Tuning an antibody against a Sulfobacillus DUF2442 protein

The starting design is an antibody Fv, a pair of heavy and light variable domains, set against a DUF2442 domain-containing protein from Sulfobacillus.

Target: MHPPTRRIQRVFPIYPTYLLLEFDTGEYRIADFSAEVERGGKLFEPLKQWAFFRQVQVDEDQISIVWPNGLDVDPGVLYVESKPITIRQLMES

Starting design: VH: QVQLVQSGAEVKKPGASVKVSCKASGYTLYFAIMHWVRQAPGQRPEWMGWINVKRGITKYSQKFQDRVNLTRDTSASTVFMELINLRFEDTAIYYCIRSRKNRPWGQGTLVTVSS VL: EIVLTQSPLSLPVTLGQPASISCRSSQDVIDAGGNSYLNWFQQRPGQSPRRLIYKASNRASGVPDRFSGSGSGTDFTLRISRVEAEDIGVYYCMQDVYYPLTFGQGTRLEIK

Computed backbone of the complex, before any changes:
């Protein structure tokens, strides 16, 4: 069996706590971080500030995302926690 | 810096079980997938499985699925690997590995199965 | 599962000379994005492995430029342009495109 590994190609932060994720398959998905922001704690508290949240980027080895405080997310976790999105949904927002 | 610290070496008899812990410091495991790999003397490293720490969901190598159990304690930033019905062939160093660009490995836990 | 076959399994070299290690996979190790996520690890005596090369040809941070990787699909090569004493150890290729993740047999580099 060949379960695929997954990788993040691009990430686009969407105010206030959403990420649009482009996977290496070309699939787009939306991840909602509002629960993690509400949970708080030392690593998650900076995510409450849009100026910090929007600094997310794909890590240098092109596997997944990271924020400036070193918080990162495994791409398999991102896939499970995100929802697929369609062209119409993108155009209507 | 992410550091993965594993429990100490174990000596077990055939038929016993072992549970190896792997604790993260300096970082959260909440968004991590944690892998377990073993390396027997003179052999290549062998992937045993992974655990999605947030969900508790696991994936096991076919070779080990009847004998390995991966668990976590999110409050303690710790994951565990349990291997049951130990055989002499299970003598190996067992490693936990966090997925990220550098793929940090724990220091390893020697498990010796001896009568 | 994907089998990785390394050659040679034992590699005695003279200090300052080049070394070359081959890794062949039983199937293409190309992900959906067209990248070969073939890694090379170095395991020095008594240490945990460390990554030298990722994505077939990219050096990991802090790895000397005498190490280079090449290849794609099924055939991959690790080269050391001039072997130094600290390069003694075992070298493994590893693919992380498909589960189960698999390693090569290892190549033991020794100074002769």
């Amino acid at each position: 069996m060949h379960p695929p590994t997954r990788r993040i190609q691009r990430v686009f932060p969407i105010y206030p706590t959403y990420l649009l994720l482009e996977f290496d398959t070309g699939e787009y998905r939306i991840a909602d971080f509002s629960a993690e922001v509400e949970r708080g704690g030392k690593l998650f508290e900076p995510l409450k500030q849009w100026a910090f949240f929007r600094q997310v980027q794909v890590d240098e080895d092109q596997i997944s995302i990271v924020w400036p405080n070193g918080l990162d997310v495994d791409p398999g976790v991102l896939y499970v926690e995100s929802k697929p999105i369609t062209i119409r949904q993108l155009m209507e927002s | 810096q992410v550091q993965l610290v594993q429990s100490g070496a174990e000596v077990k008899k055939p038929g016993a079980s072992v549970k190896v812990s792997c604790k993260a410091s300096g970082y959260t495991l909440y968004f991590a997938i944690m892998h377990w790999v073993r390396q027997a003397p003179g052999q290549r490293p062998e992937w045993m499985g992974w655990i999605n720490v947030k969900r508790g969901i696991t994936k096991y190598s076919q070779k080990f699925q009847d004998r390995v159990n991966l668990t976590r304690d999110t409050s303690a930033s710790t994951v565990f690997m349990e291997l049951i019905n130990l055989r002499f062939e299970d003598t190996a160093i067992y490693y936990c590995i966090r997925s990220r660009k550098n793929r940090p490995w724990g220091q390893g836990t020697l498990v010796t199965v001896s009568s | 599962e994907i089998v990785l076959t390394q050659s040679p399994l034992s590699l005695p070299v003279t200090l300052g000379q080049p070394a070359s290690i081959s890794c062949r996979s039983s199937q293409d190790v190309i992900d959906a994005g067209g990248n070969s996520y073939l890694n090379w690890f170095q395991q020095r005596p008594g240490q945990s492995p460390r990554r030298l090369i990722y994505k077939a040809s990219n050096r990991a941070s802090g790895v000397p430029d005498r190490f280079s990787g090449s290849g794609s699909g099924t055939d991959f090569t690790l080269r050391i342009s001039r072997v130094e004493a600290e390069d003694i150890g075992v070298y493994y290729c590893m693919q992380d495109v498909y589960y189960p993740l698999t390693f090569g047999q290892g190549t033991r580099l020794e100074i002769k």

Each effect reported here reflects how a computer model rates the interface, so structures and outcomes alike are computed, not measured. Antibody residues carry H: or L: for heavy or light and are numbered sequentially along each chain. Target residues have no prefix.

The heavy chain settles H:F31 among F33, E36, F44, L71, D72 and V73, while nearby basic residues pair with E36, E60, D72 and E81. The light chain lies along the target's N-terminal stretch, P4 to R7, and reaches the loop holding D61 and Q62. Each variant is built on the template, the best design so far, and compared with it.

1. Problem: H:S99 grazes D74, while L:Y37 packs against R7 and hydrogen-bonds to the Q62 backbone. What do H:S99E and L:Y37F do together? Solution: The ranking is about level, and the template stays. The glutamate hydrogen-bonds to the G76 backbone, while the phenylalanine holds no steady contact. Gain and loss may cancel.

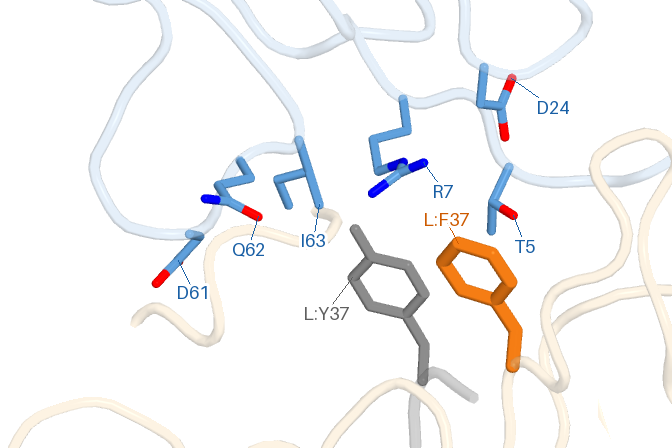
L:Y37F near R7 and Q62, with the old side chain gray, the new one orange and target residues blue. Each close-up shows one of several predicted models, with close polar atoms joined by dashes; the text follows the consensus of the predictions, so the two can differ.

2. Problem: L:Y99, in the third light-chain loop, rests on T5. How does L:Y99I fare? Solution: The predicted effect is neutral. Isoleucine packs on P3 and makes a backbone hydrogen bond to H2, though light-chain links to D61 and Q62 disappear. The ring seems dispensable.

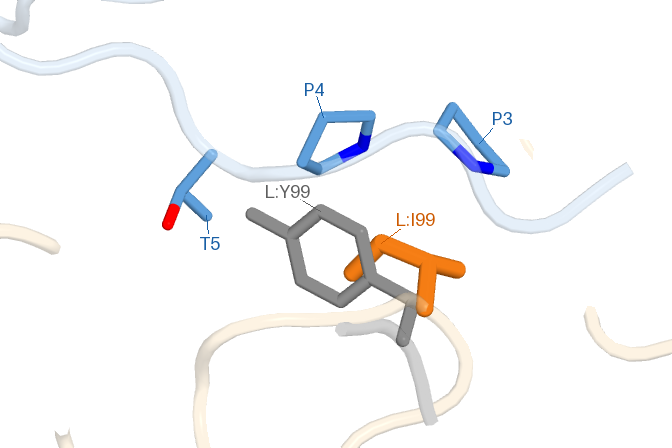
L:Y99I beside P3, P4 and T5.

3. Problem: H:R55, in the second heavy-chain loop, forms a salt bridge with E81. What follows from H:R55F? Solution: This variant ranks worse. The ring packs on V80 and E81, but that probably cannot repay the lost charge pairing on this helix.

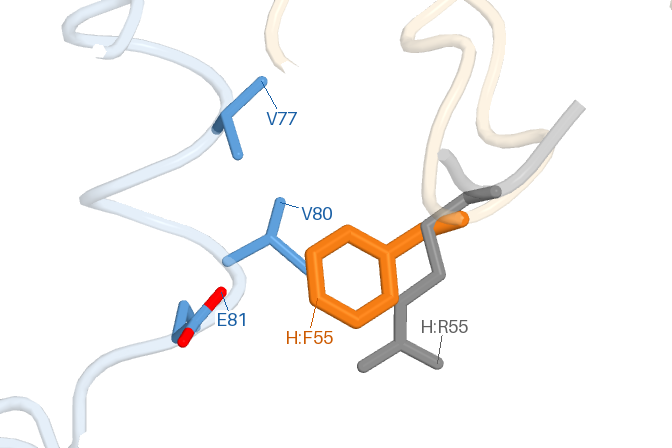
H:R55F with V77, V80 and E81.

4. Problem: H:F31 fills the pocket around F33, F44 and V73, and shares a backbone hydrogen bond with D74. What does H:F31R do? Solution: The predicted effect is strongly negative, and the model cannot place the antibody with confidence. A flexible, charged side chain likely suits this largely hydrophobic pocket poorly, despite the acids nearby.

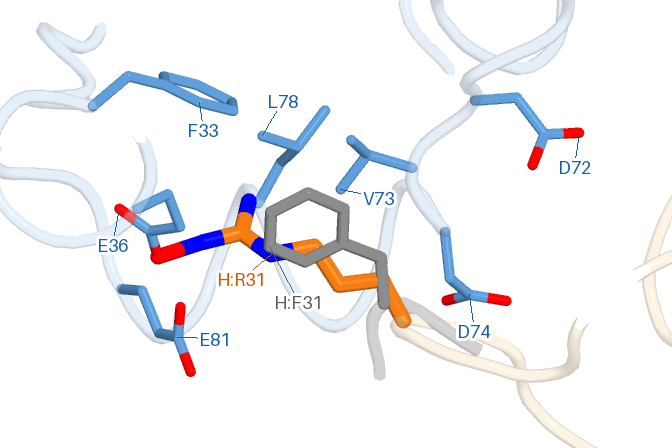
H:F31R among F33, E36, V73 and D74.

5. Problem: L:D96 makes backbone hydrogen bonds to T5 and R7, plus a salt bridge with R7. What happens with L:D96S? Solution: The ranking hardly moves. Serine has no lasting contact, the pose shifts, and H:Y30 gains a hydrogen bond to E36. The R7 salt bridge appears replaceable.

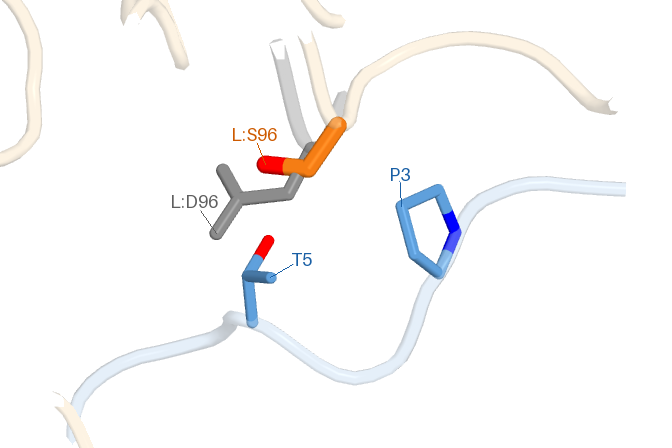
L:D96S near P3 and T5, with the old binder laid onto the new pose.

6. Problem: H:R55 pairs with E81, and L:D96 holds T5 and R7. How do H:R55Y and L:D96L fare together? Solution: The pair ranks far worse and yields no reliable pose. Both mutations replace a charge with a more hydrophobic group, but this variant cannot divide the blame.

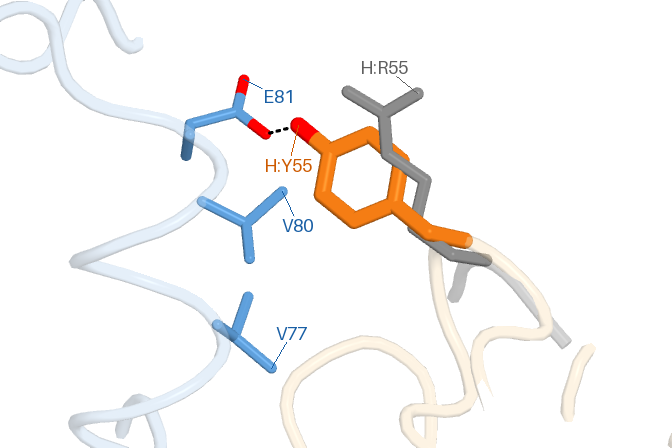
H:R55Y beside V77, V80 and E81.

7. Problem: H:Y30 leans on R39 and F44, and L:Y98 on P4. What comes of H:Y30L with L:Y98Q? Solution: The predicted effect is negative. Neither new residue keeps a steady contact, and H:F31 loses L71. Reduced packing at either site could be responsible.

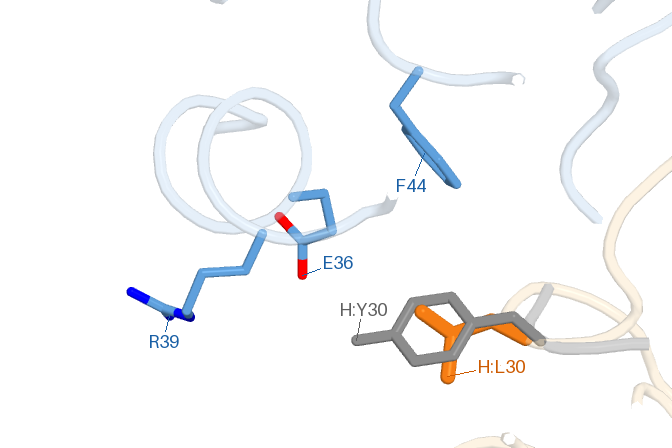
H:Y30L near E36, R39 and F44.

8. Problem: L:Y37, in the first light-chain loop, touches R7 and the Q62 backbone. What about L:Y37R? Solution: It ranks better and becomes the template. The arginine only brushes R7 and I63, so its own contacts do not explain the gain. Elsewhere, H:Y30 bonds to E36, and H:I33 and H:R98 to D74, though these links also appear in variants that rank no better.

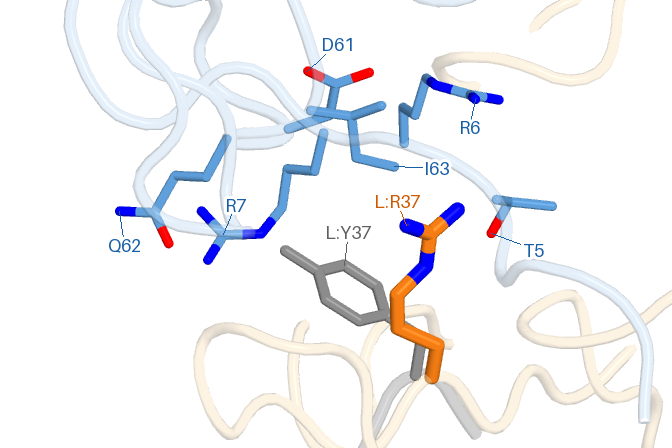
L:Y37R near R7, D61, Q62 and I63.

9. Problem: H:Y30 now touches E36, R39 and F44, while H:S99, in the third heavy-chain loop, has no steady partner. What do H:Y30I and H:S99R bring? Solution: The predicted effect is positive, and both carry forward. Isoleucine only skims R39 and F44. Arginine forms a salt bridge with D74, hydrogen-bonds to the R6 backbone and packs on I63, despite lying near the positive R7. These links plausibly help, though the two mutations are not separated.

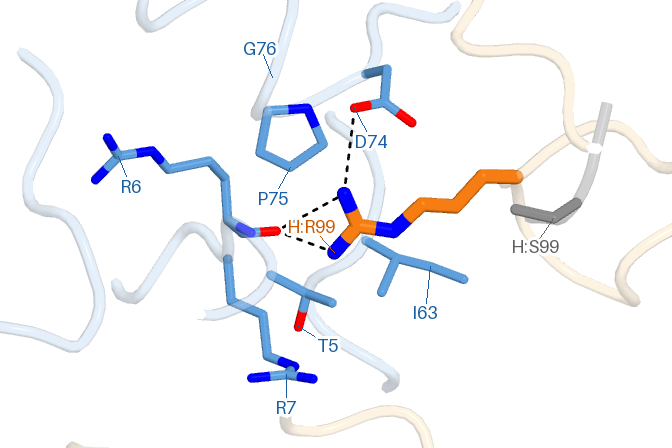
H:S99R among R6, R7, I63 and D74.

10. Problem: L:D31 packs on R7 close to the similarly charged D24, and L:V97 bonds to T5 backbone to backbone. Where do L:D31S and L:V97A lead? Solution: The variant ranks better, so both join the template. Serine makes only glancing contact with R7 and D24, while alanine keeps the T5 bond and adds another. Relief of charge repulsion or a closer backbone fit could account for the gain.

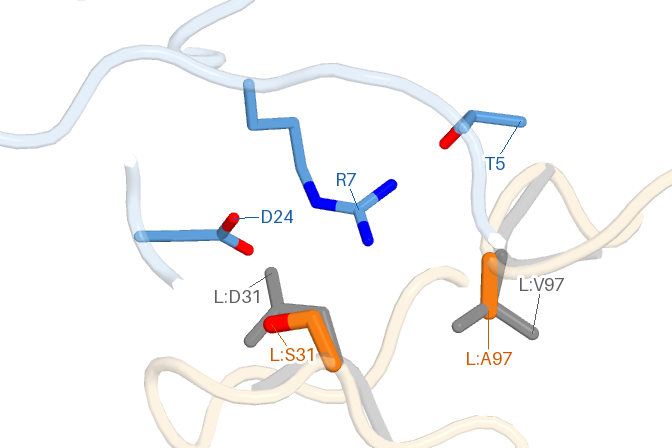
L:V97A and L:D31S with T5, R7 and D24.

11. Problem: L:D96 still holds T5 and R7 through backbone bonds, and now sits near D61. What does L:D96L do alone? Solution: The ranking is far worse. The backbone bonds survive, but H:R99 loses its R6 bond and D74 salt bridge. Since serine is tolerated in an earlier template, leucine's hydrophobic bulk may be the trouble, perhaps by disturbing neighboring loops.

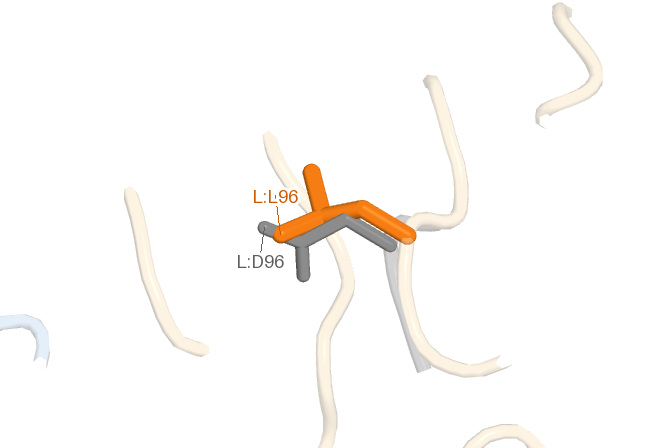
L:D96L, with no target residue close enough to be drawn.

12. Problem: H:R55 retains its salt bridge with E81. How does H:R55W compare? Solution: A strongly negative effect is predicted. Tryptophan packs on V80 and E81 and even hydrogen-bonds to E81, but H:R99 loses its salt bridge with D74. As with phenylalanine, a ring seems a poor substitute for this charge.

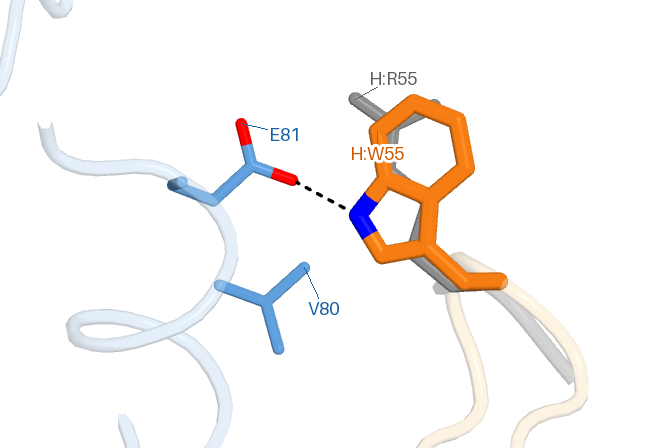
H:R55W against V80 and E81.

13. Problem: H:R99 bonds to the R6 backbone, packs on I63 and pairs with D74. What is the effect of H:R99F? Solution: This one ranks far worse. Phenylalanine finds no stable contact, and H:R103 loses I63. The site appears to reward a long side chain that can hydrogen-bond, which supports a role for arginine in variant 9.

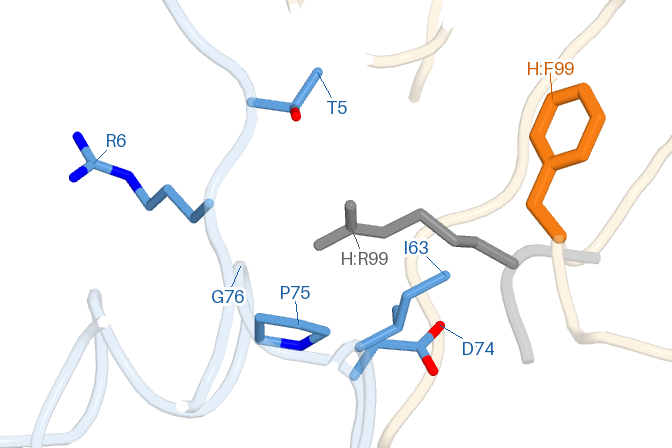
H:R99F near R6, I63 and D74.

14. Problem: H:N52 lightly touches G76, V77 and V80, and L:A97 makes backbone bonds to T5. What follows from H:N52D with L:A97G? Solution: The predicted effect is sharply negative. Aspartate still grazes V77 and V80 and glycine keeps the T5 bonds, so the contacts leave the drop unexplained. Either a new negative charge facing an acidic region or a floppier loop might contribute.

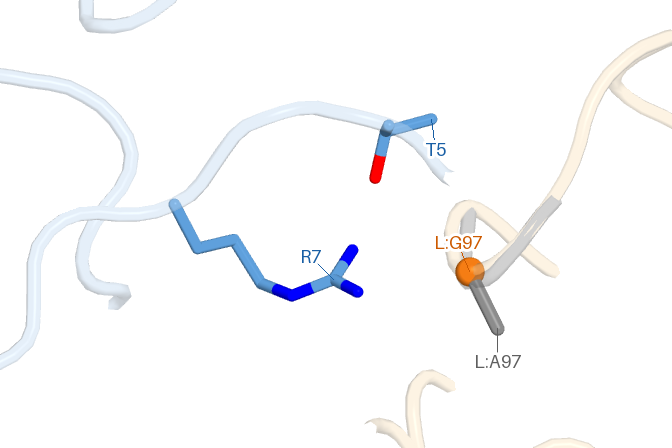
L:A97G beside T5 and R7.

15. Problem: H:I33 packs on D74, G76 and V77. What does H:I33L change? Solution: It ranks about the same and is not kept. Leucine retains only D74, while H:K54 regains a salt bridge with E81. Either aliphatic shape seems acceptable.

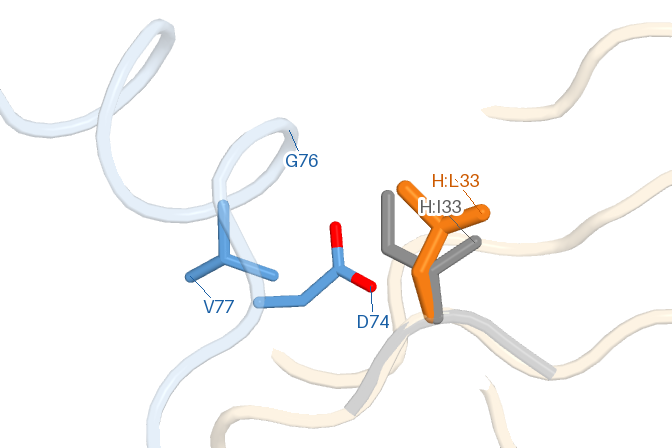
H:I33L with D74, G76 and V77.

16. Problem: H:F31 occupies its pocket, and L:Y98 covers H2 and P4. How do H:F31H and L:Y98V fare? Solution: Together they rank worse. Histidine keeps F44, V73 and the D74 backbone bond but loses F33, E36 and L71. Valine packs on H2, P3 and P4. The less well filled pocket is the likelier cause, though neither mutation is tested alone.

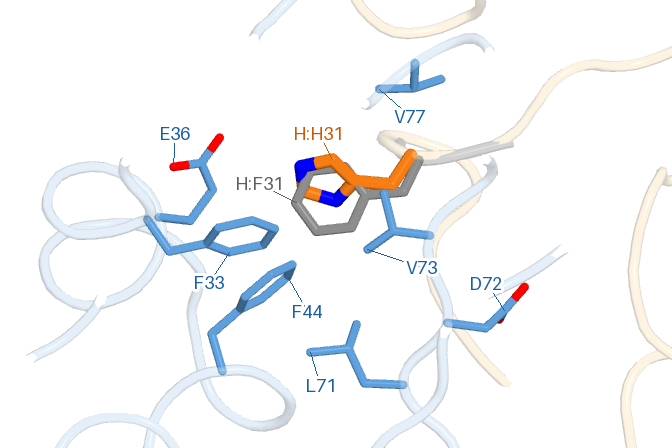
H:F31H among F33, F44, L71 and V73.

17. Problem: The framework residue L:Y54 hydrogen-bonds to E60 and packs on E60 and D61. What happens with L:Y54S? Solution: Little change is predicted, and the template stands. Serine only just reaches D61, suggesting that the tyrosine's contacts add little.

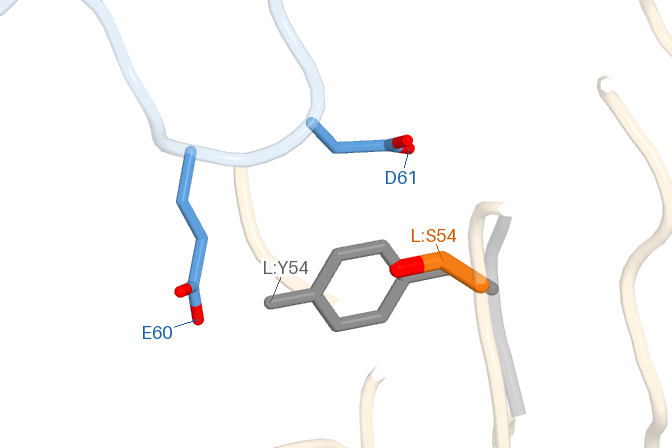
L:Y54S beside E60 and D61.

The best design overall is variant 10, which carries H:Y30I, H:S99R, L:D31S, L:Y37R and L:V97A. It ranks far better than the start and has a confidently predicted interface, in which L:R37 now forms a salt bridge with D61.

Final design: VH: QVQLVQSGAEVKKPGASVKVSCKASGYTLIFAIMHWVRQAPGQRPEWMGWINVKRGITKYSQKFQDRVNLTRDTSASTVFMELINLRFEDTAIYYCIRRRKNRPWGQGTLVTVSS VL: EIVLTQSPLSLPVTLGQPASISCRSSQDVISAGGNSRLNWFQQRPGQSPRRLIYKASNRASGVPDRFSGSGSGTDFTLRISRVEAEDIGVYYCMQDAYYPLTFGQGTRLEIK

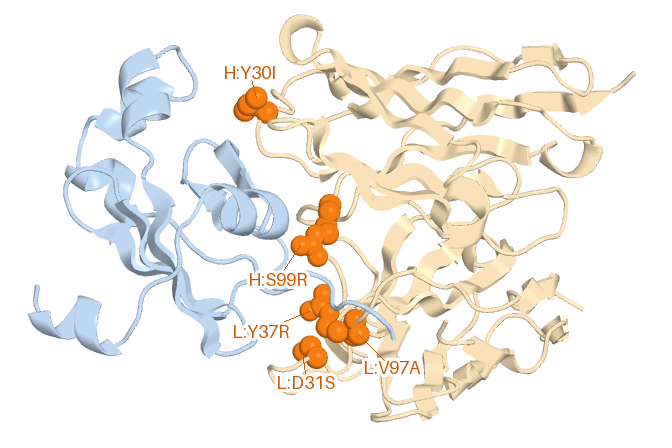
The whole final complex, with the target pale blue, the binder pale orange and side chains that differ from the start as orange spheres.

For this target, the predictions favor phenylalanine at H:31, filling the pocket of F33, F44, L71 and V73, with positive charges facing the acidic surface. Arginine is preferred at H:55 for E81, at H:99 for D74 and at L:37 near D61. Along the N-terminal stretch, the best design grips T5 and R7 through backbone bonds and has small side chains at L:31 and L:97. There is more freedom at H:33, L:54 and L:99.

The predictions disfavor arginine in the H:31 pocket, aromatic rings at H:55 or H:99, and leucine at L:96, where aspartate or serine is tolerated. The paired mutations H:Y30L with L:Y98Q, H:N52D with L:A97G, and H:F31H with L:Y98V are also best avoided, though their individual costs remain unknown.